Substitutions in a minibinder against PurS

The target was bacterial PurS, a subunit of phosphoribosylformylglycinamidine synthase, an enzyme of purine biosynthesis.

Target sequence: MKLRIIVTLKNGVLDPQGKAIQHALGGLGFTGVEDVRAGKIFELEVADGTSDESIDEMCRKLLANTVIENYRVEKQ

Starting binder sequence: GWNEIMELIKEALKEADEVEKEIEKKENADVERVKLLMLRELLEDYYKFAVANEDEEDKEDQRQMLDAVKIIAKNIKEIREIVNN

Predicted structure:
């Protein structure tokens, strides 16, 4: 089965890519962009029957730094 | 300021380089290698941001980056402990 795992920095943690993109959009004339958050997406293909807990462990143990990042799992 | 934060990032990147060499001597350190790569990429992005904004004081951005850099530096030390123990 196919999964999408979205990883972003937590609120209160500076996102350098998001800030850079926000500044660049302003420079291109797009006013009113208040905040930009950039993140990572991991697209996984796992065996059918892989448990939600196992998927959560993949995130907590490797794919996200749970001190500074959030993650969300989307089943495709 | 930005200069102090850039120095902390440089120190963390230097330690990441040392840990990367220690990982290369190990078998079965794939998890540590991937974690270190992700931490290194974020440090490099923070360094680039600090350089780009070195003439602009923003105390909230500086505070947020300093806090994150300290967490990342601690995580690199934790990876080093795992690899060498």
């Amino acid at each position: 089965m196919k999964l999408r795992i979205i990883v972003t920095l937590k609120n209160g943690v500076l996102d350098p890519q998001g800030k850079a993109i926000q500044h660049a959009l302003g420079g291109l004339g797009f006013t009113g962009v208040e905040d930009v958050r950039a993140g990572k997406i991991f697209e996984l293909e796992v065996a059918d029957g892989t448990s939600d807990e196992s998927i959560d462990e993949m995130c907590r143990k490797l794919l996200a730094n749970t001190v500074i990042e959030n993650y969300r799992v989307e089943k495709q | 300021g930005w200069n102090e934060i850039m120095e902390l990032i440089k120190e963390a990147l230097k330690e990441a380089d040392e840990v990367e060499k220690e990982i290369e001597k190990k078998e079965n350190a794939d998890v540590e290698r991937v974690k270190l790569l992700m931490l290194r990429e974020l440090l490099e992005d923070y360094y680039k941001f600090a350089v780009a904004n070195e003439d602009e004081e923003d105390k909230e951005d500086q505070r947020q980056m300093l806090d994150a850099v300290k967490i990342i530096a601690k995580n690199i030390k934790e990876i080093r402990e795992i690899v060498n123990n």

The site on the target comprised strand residues L9, K40, F42 and E69, helical residues P16, Q17, K19 and K61, and loop residues G12, V13, L14, L62, N65, V67 and I68. The 85-residue binder, which served as the first working design, faced it with helices 2 and 3. All structures and binding outcomes described here were computed, and none was measured in an assay.

Candidate 1 carried D45I+Y46T in helix 2. Both original residues lay against target P16, and Y46 also touched target L14 and hydrogen-bonded to its backbone. The pair was predicted to impair binding severely. No reliable bound structure emerged, and the damage could not be assigned to either substitution.

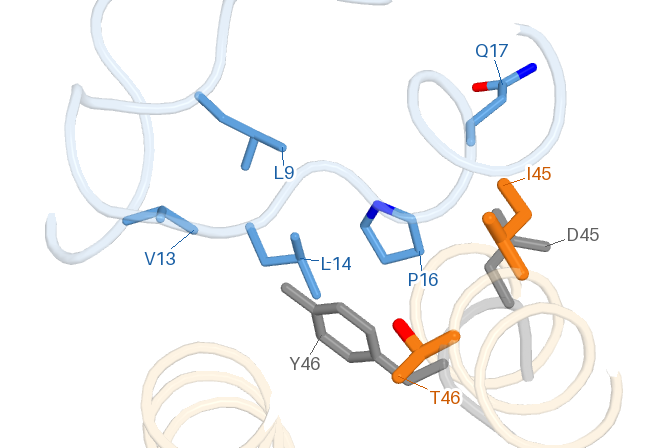
D45I+Y46T, with old side chains in gray, new ones in orange, and target L9, V13, L14, P16 and Q17 in blue. Throughout, dashed lines are the polar contacts of just the one model drawn; some don't hold up in repeat predictions, and the text doesn't count them.

Candidate 2, L42S, replaced a helix 2 leucine that rested on target L9. This was predicted to diminish binding, and the binder could not be placed with confidence. A small polar serine probably left the hydrophobic target residue poorly covered.

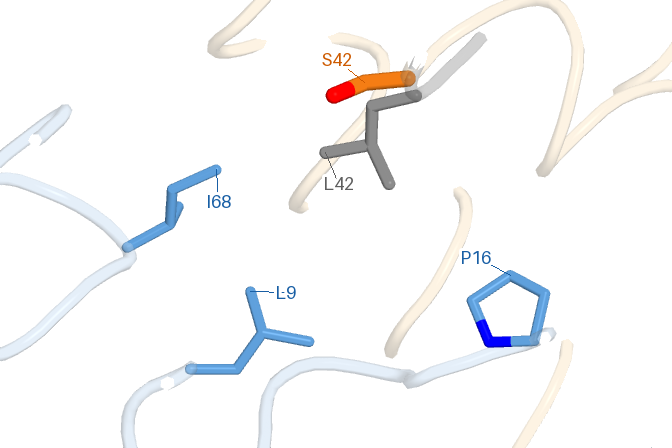
L42S beside target L9, P16 and I68.

Candidate 3 was D61H in helix 3, where the aspartate touched target L14 and formed a salt bridge with target K19. Predicted binding stayed about level, and D61 was retained. Histidine kept only the L14 contact, suggesting that the charge pair was dispensable here.

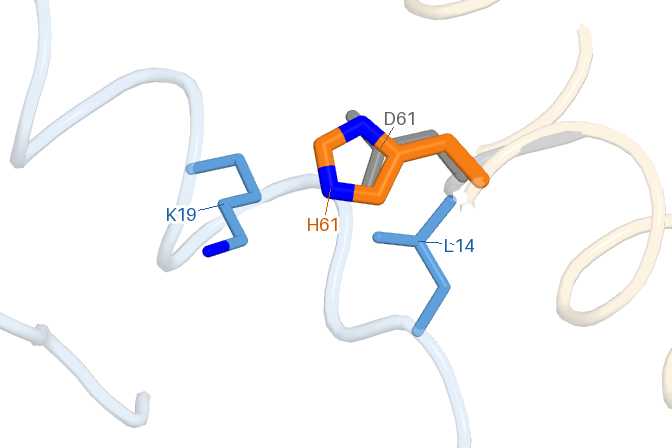
D61H with target L14 and K19.

Candidate 4 spanned helices 2 and 3 with F49I+Q64R. F49 had covered target L14, P16 and K19, while Q64 met target G12 and L14 and hydrogen-bonded to the L14 backbone. Little change in binding was predicted, and neither substitution was kept. I49 reached only P16, and R64 touched L14 but sat near the like-charged target R37. Shifts elsewhere may have compensated, including new contacts from binder N75 to target N65 and V67.

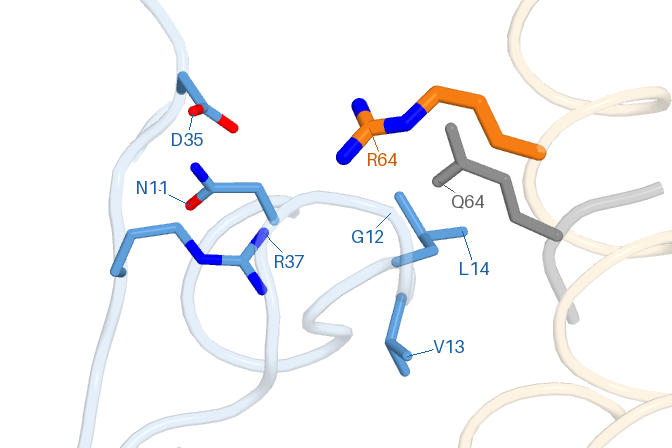
Q64R near target G12, L14, D35 and R37.

Candidate 5 put V31L+M38F into helix 2, where V31 grazed target L62 and M38 leaned on target F42. Binding was predicted to remain much the same, so the working design stood. L31 made fuller contact with L62 and F38 still met F42, with no evident net benefit.

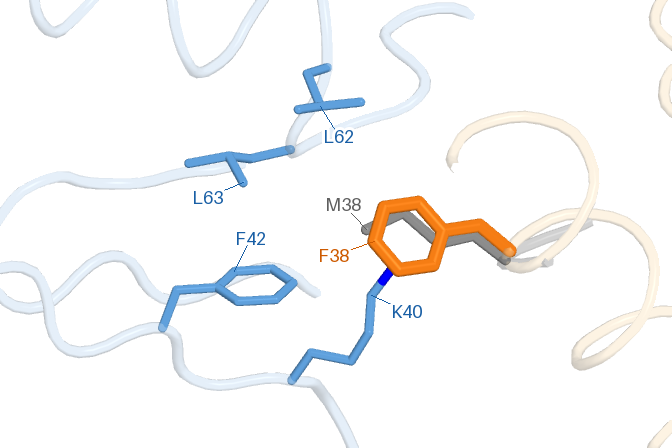
M38F among target K40, F42, L62 and L63.

Candidate 6, M38F+L42Y, changed the residues facing target F42 and L9, respectively. It was predicted to improve binding and became the working design. F38 stayed against F42, while Y42 reached across target L9, I68 and E69 and hydrogen-bonded to E69. The tyrosine's longer reach and hydroxyl offered a plausible reason, although neither substitution was tried alone.

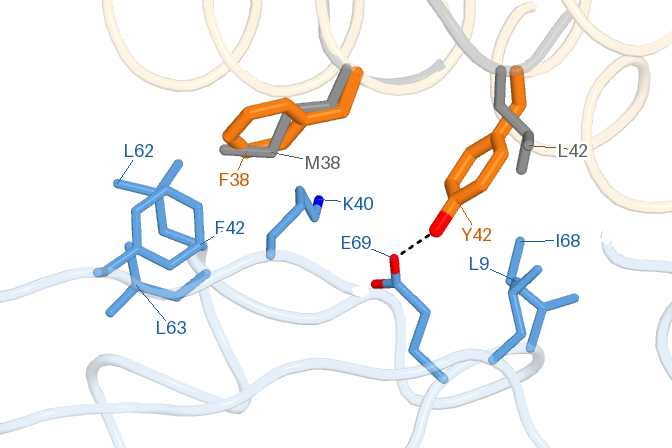
M38F+L42Y with target L9, F42, I68 and E69.

Candidate 7 combined F38M+Q64T, altering the ring beside target F42 and the glutamine that touched target G12 and hydrogen-bonded to the backbone of target L14. The combination was predicted to diminish binding sharply and gave no trustworthy complex. Losing the ring, shortening the polar side chain, or both could have been responsible.

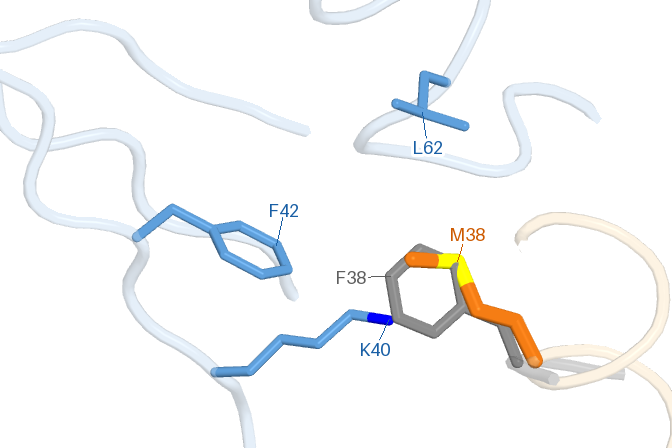
F38M beside target K40, F42 and L62.

Candidate 8 made D61A+Q64K in helix 3. D61 had touched target L14 and paired with target K19, and Q64 had engaged target G12 and L14. These substitutions were predicted to impair binding greatly. A61 only brushed L14, and K64 kept just G12. The combined loss of packing, salt bridge and backbone hydrogen bond probably loosened this end of the interface.

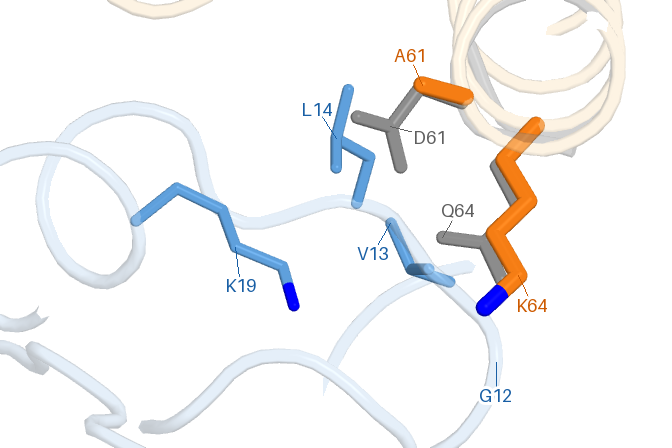
D61A+Q64K with target G12, V13, L14 and K19.

Candidate 9, M65Y, exchanged a helix 3 methionine lying against target L14. Tyrosine was predicted to diminish binding markedly, leaving the binder's placement uncertain. A bulky, rigid ring may not have fitted where the flexible methionine had.

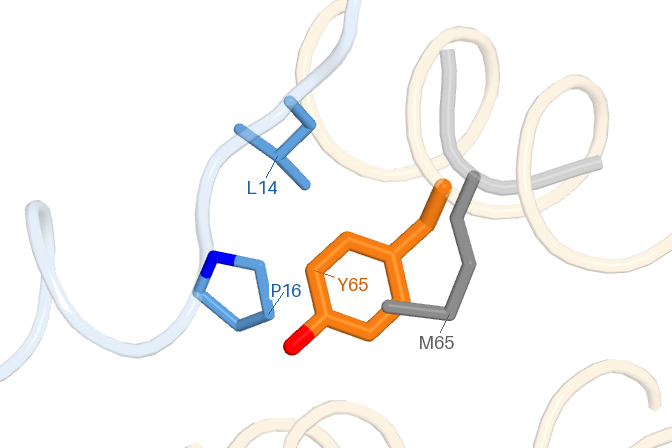
M65Y near target L14 and P16.

Candidate 10 introduced F49R at the ring covering target L14, P16 and K19. Arginine was predicted to boost binding and was carried forward. R49 lay along target K19 and A20, and binder D45 gained contact with P16, while binder M65 drew back from L14. These small rearrangements did not clearly explain the gain, especially with arginine next to a lysine.

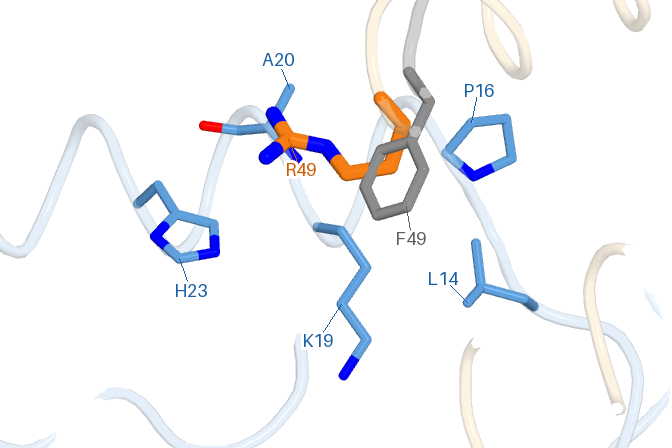
F49R among target L14, P16, K19, A20 and H23.

Candidate 11 was D45H+R49V. D45 had touched target P16 and hydrogen-bonded to target Q17, and R49 had contacted target K19 and A20. The pair was predicted to impair binding. H45 met P16 and Q17 without the hydrogen bond, and V49 met P16 and K19. The missing bond or valine's shorter reach may have mattered.

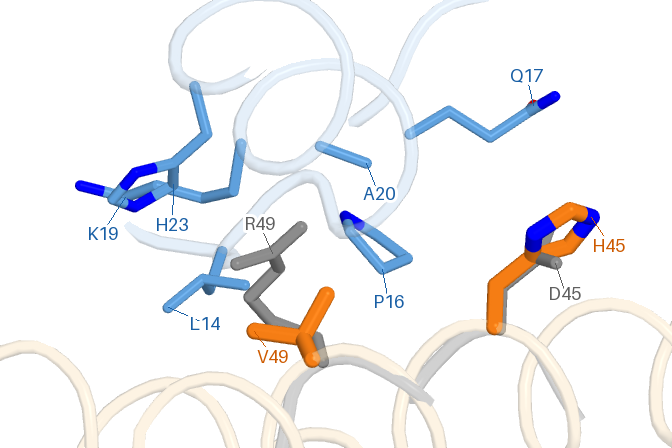
D45H+R49V with target P16, Q17, K19 and A20.

Candidate 12, D61Q, replaced the aspartate that contacted target L14 and formed a salt bridge to target K19. It was predicted to diminish binding steeply. Q61 retained only the L14 contact. Histidine had lost the same salt bridge harmlessly in the starting design, so the charge perhaps mattered more with the positive R49 also near K19.

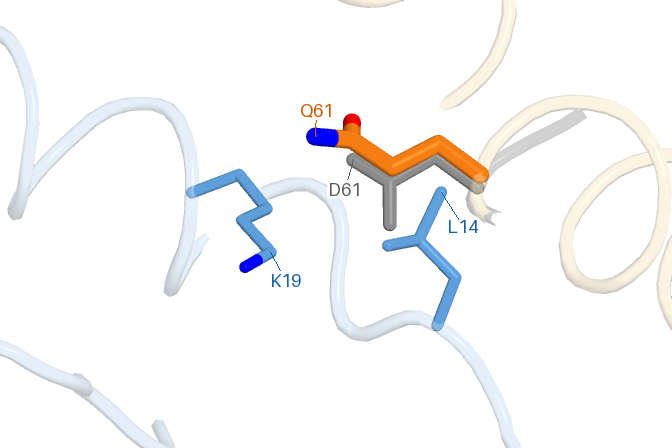
D61Q beside target L14 and K19.

Candidate 13 applied D61N+Q64M to the same aspartate, partner of target L14 and K19, and to the glutamine against target G12 and L14. Together they were predicted to impair binding heavily, and no dependable arrangement was found. Removing the charge may again have hurt, but its effect could not be separated from that of Q64M.

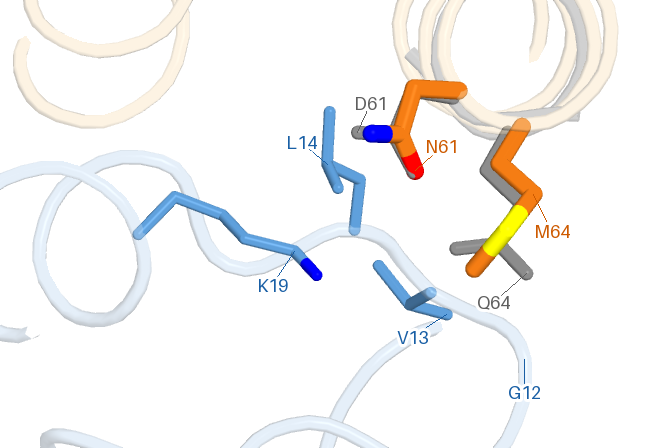
D61N+Q64M with target G12, V13, L14 and K19.

Candidate 14 carried Y46L, at the tyrosine that covered target L14 and P16 and hydrogen-bonded to the L14 backbone. This single substitution was predicted to diminish binding drastically, with no credible bound structure. Leucine has neither ring nor hydroxyl, so hydrophobicity alone appeared insufficient here.

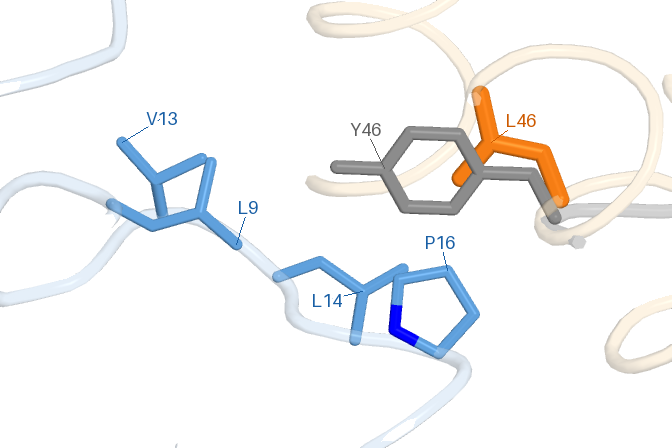
Y46L near target L9, V13, L14 and P16.

Candidate 15 was R49F+M65T. R49 had lain along target K19 and A20, while M65 by now only skimmed target L14. Predicted to boost binding, the pair entered the working design. F49 again covered target L14, P16 and K19, T65 hardly reached L14, and binder D61 lost its salt bridge. This sequence differed from candidate 6 only by M65T, which pointed to a benefit from threonine, though the contacts did not explain it.

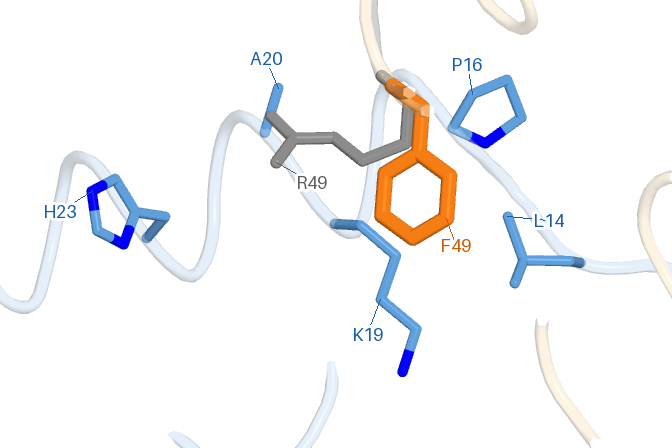
R49F among target L14, P16, K19, A20 and H23.

Candidate 16 combined K35Q+I71F. K35 in helix 2 had made glancing contact with target K61 and L62, and I71 in helix 3 had sat on target V67 and I68. The change was predicted to impair binding. Q35 hydrogen-bonded to the backbone of target K61, and F71 kept both partners. The contacts showed no clear cause, though the larger ring may have fitted less well.

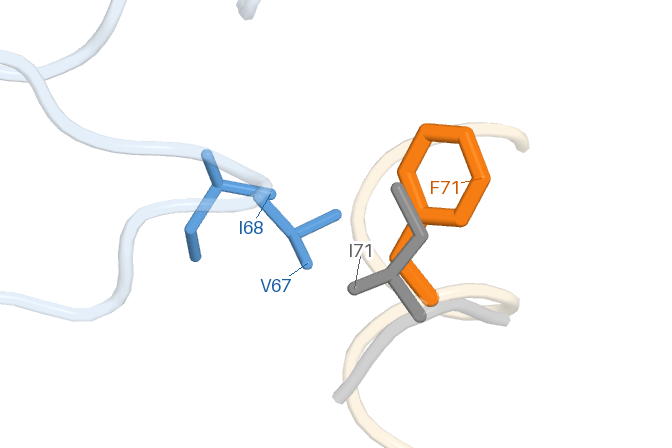
I71F with target V67 and I68.

Candidate 17, Y42M, replaced the tyrosine that spanned target L9, I68 and E69. Methionine was predicted to diminish binding. It touched only I68 and lacked the hydrogen bond to E69, supporting the idea that tyrosine suited this partly hydrophobic, partly acidic patch.

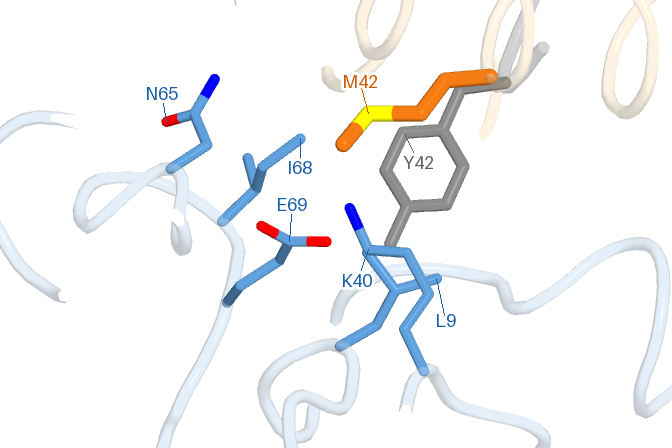
Y42M near target L9, K40, N65, I68 and E69.

Candidate 18 made N75Q in helix 3, where the asparagine hydrogen-bonded to target N65. It was predicted to improve binding and was kept. Q75 preserved that bond, while binder Q64 lost contact with target G12. The extra methylene may have let the amide reach its partner more comfortably.

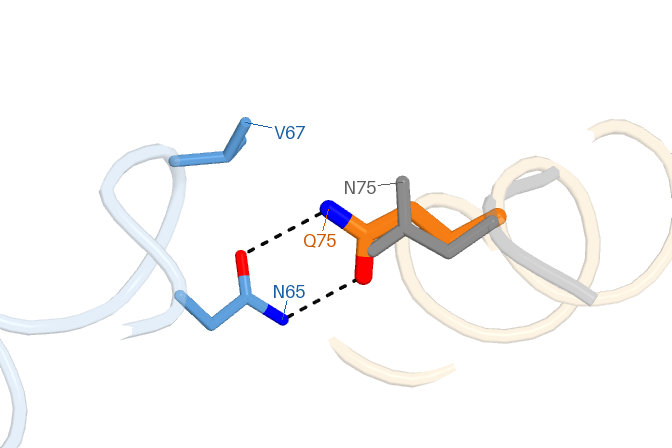
N75Q beside target N65 and V67.

Candidate 18 was the best design overall. It differed from the start by M38F+L42Y+M65T+N75Q, which together were predicted to improve binding greatly, and its interface was modelled with confidence.

Final binder sequence: GWNEIMELIKEALKEADEVEKEIEKKENADVERVKLLFLREYLEDYYKFAVANEDEEDKEDQRQTLDAVKIIAKQIKEIREIVNN

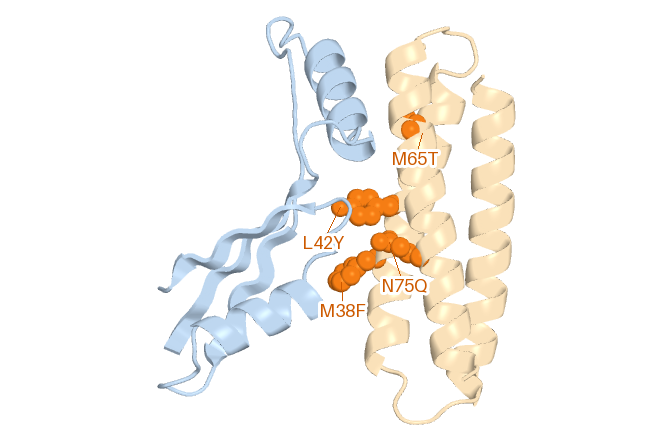
The final complex, with the target in pale blue, the binder in pale orange and the side chains that differ from the start as orange spheres.

On helix 2, the predictions favored a row of aromatic residues. The clearest preferences were for two tyrosines, each combining packing with a hydrogen bond: binder Y42 against target L9, I68 and E69, and binder Y46 against target L14 and P16. Around them, binder V34 met target L62, F38 met target F42, and D45 met target P16, although none was varied alone. Binder position 49 accepted a large side chain, phenylalanine or arginine, alongside target K19.

On helix 3, the predictions favored glutamine at binder position 75 to hydrogen-bond with target N65, and a small threonine at 65. Binder I71 and I72 supplied aliphatic cover for the target's V67 and I68 patch. Aspartate was the safest choice at binder position 61, even though its salt bridge did not persist. The substitutions to avoid were serine or methionine at binder position 42, leucine at 46, tyrosine at 65 and, at least alongside R49, glutamine at 61. Changing binder D61 and Q64 together was predicted to impair binding severely both times it was tried.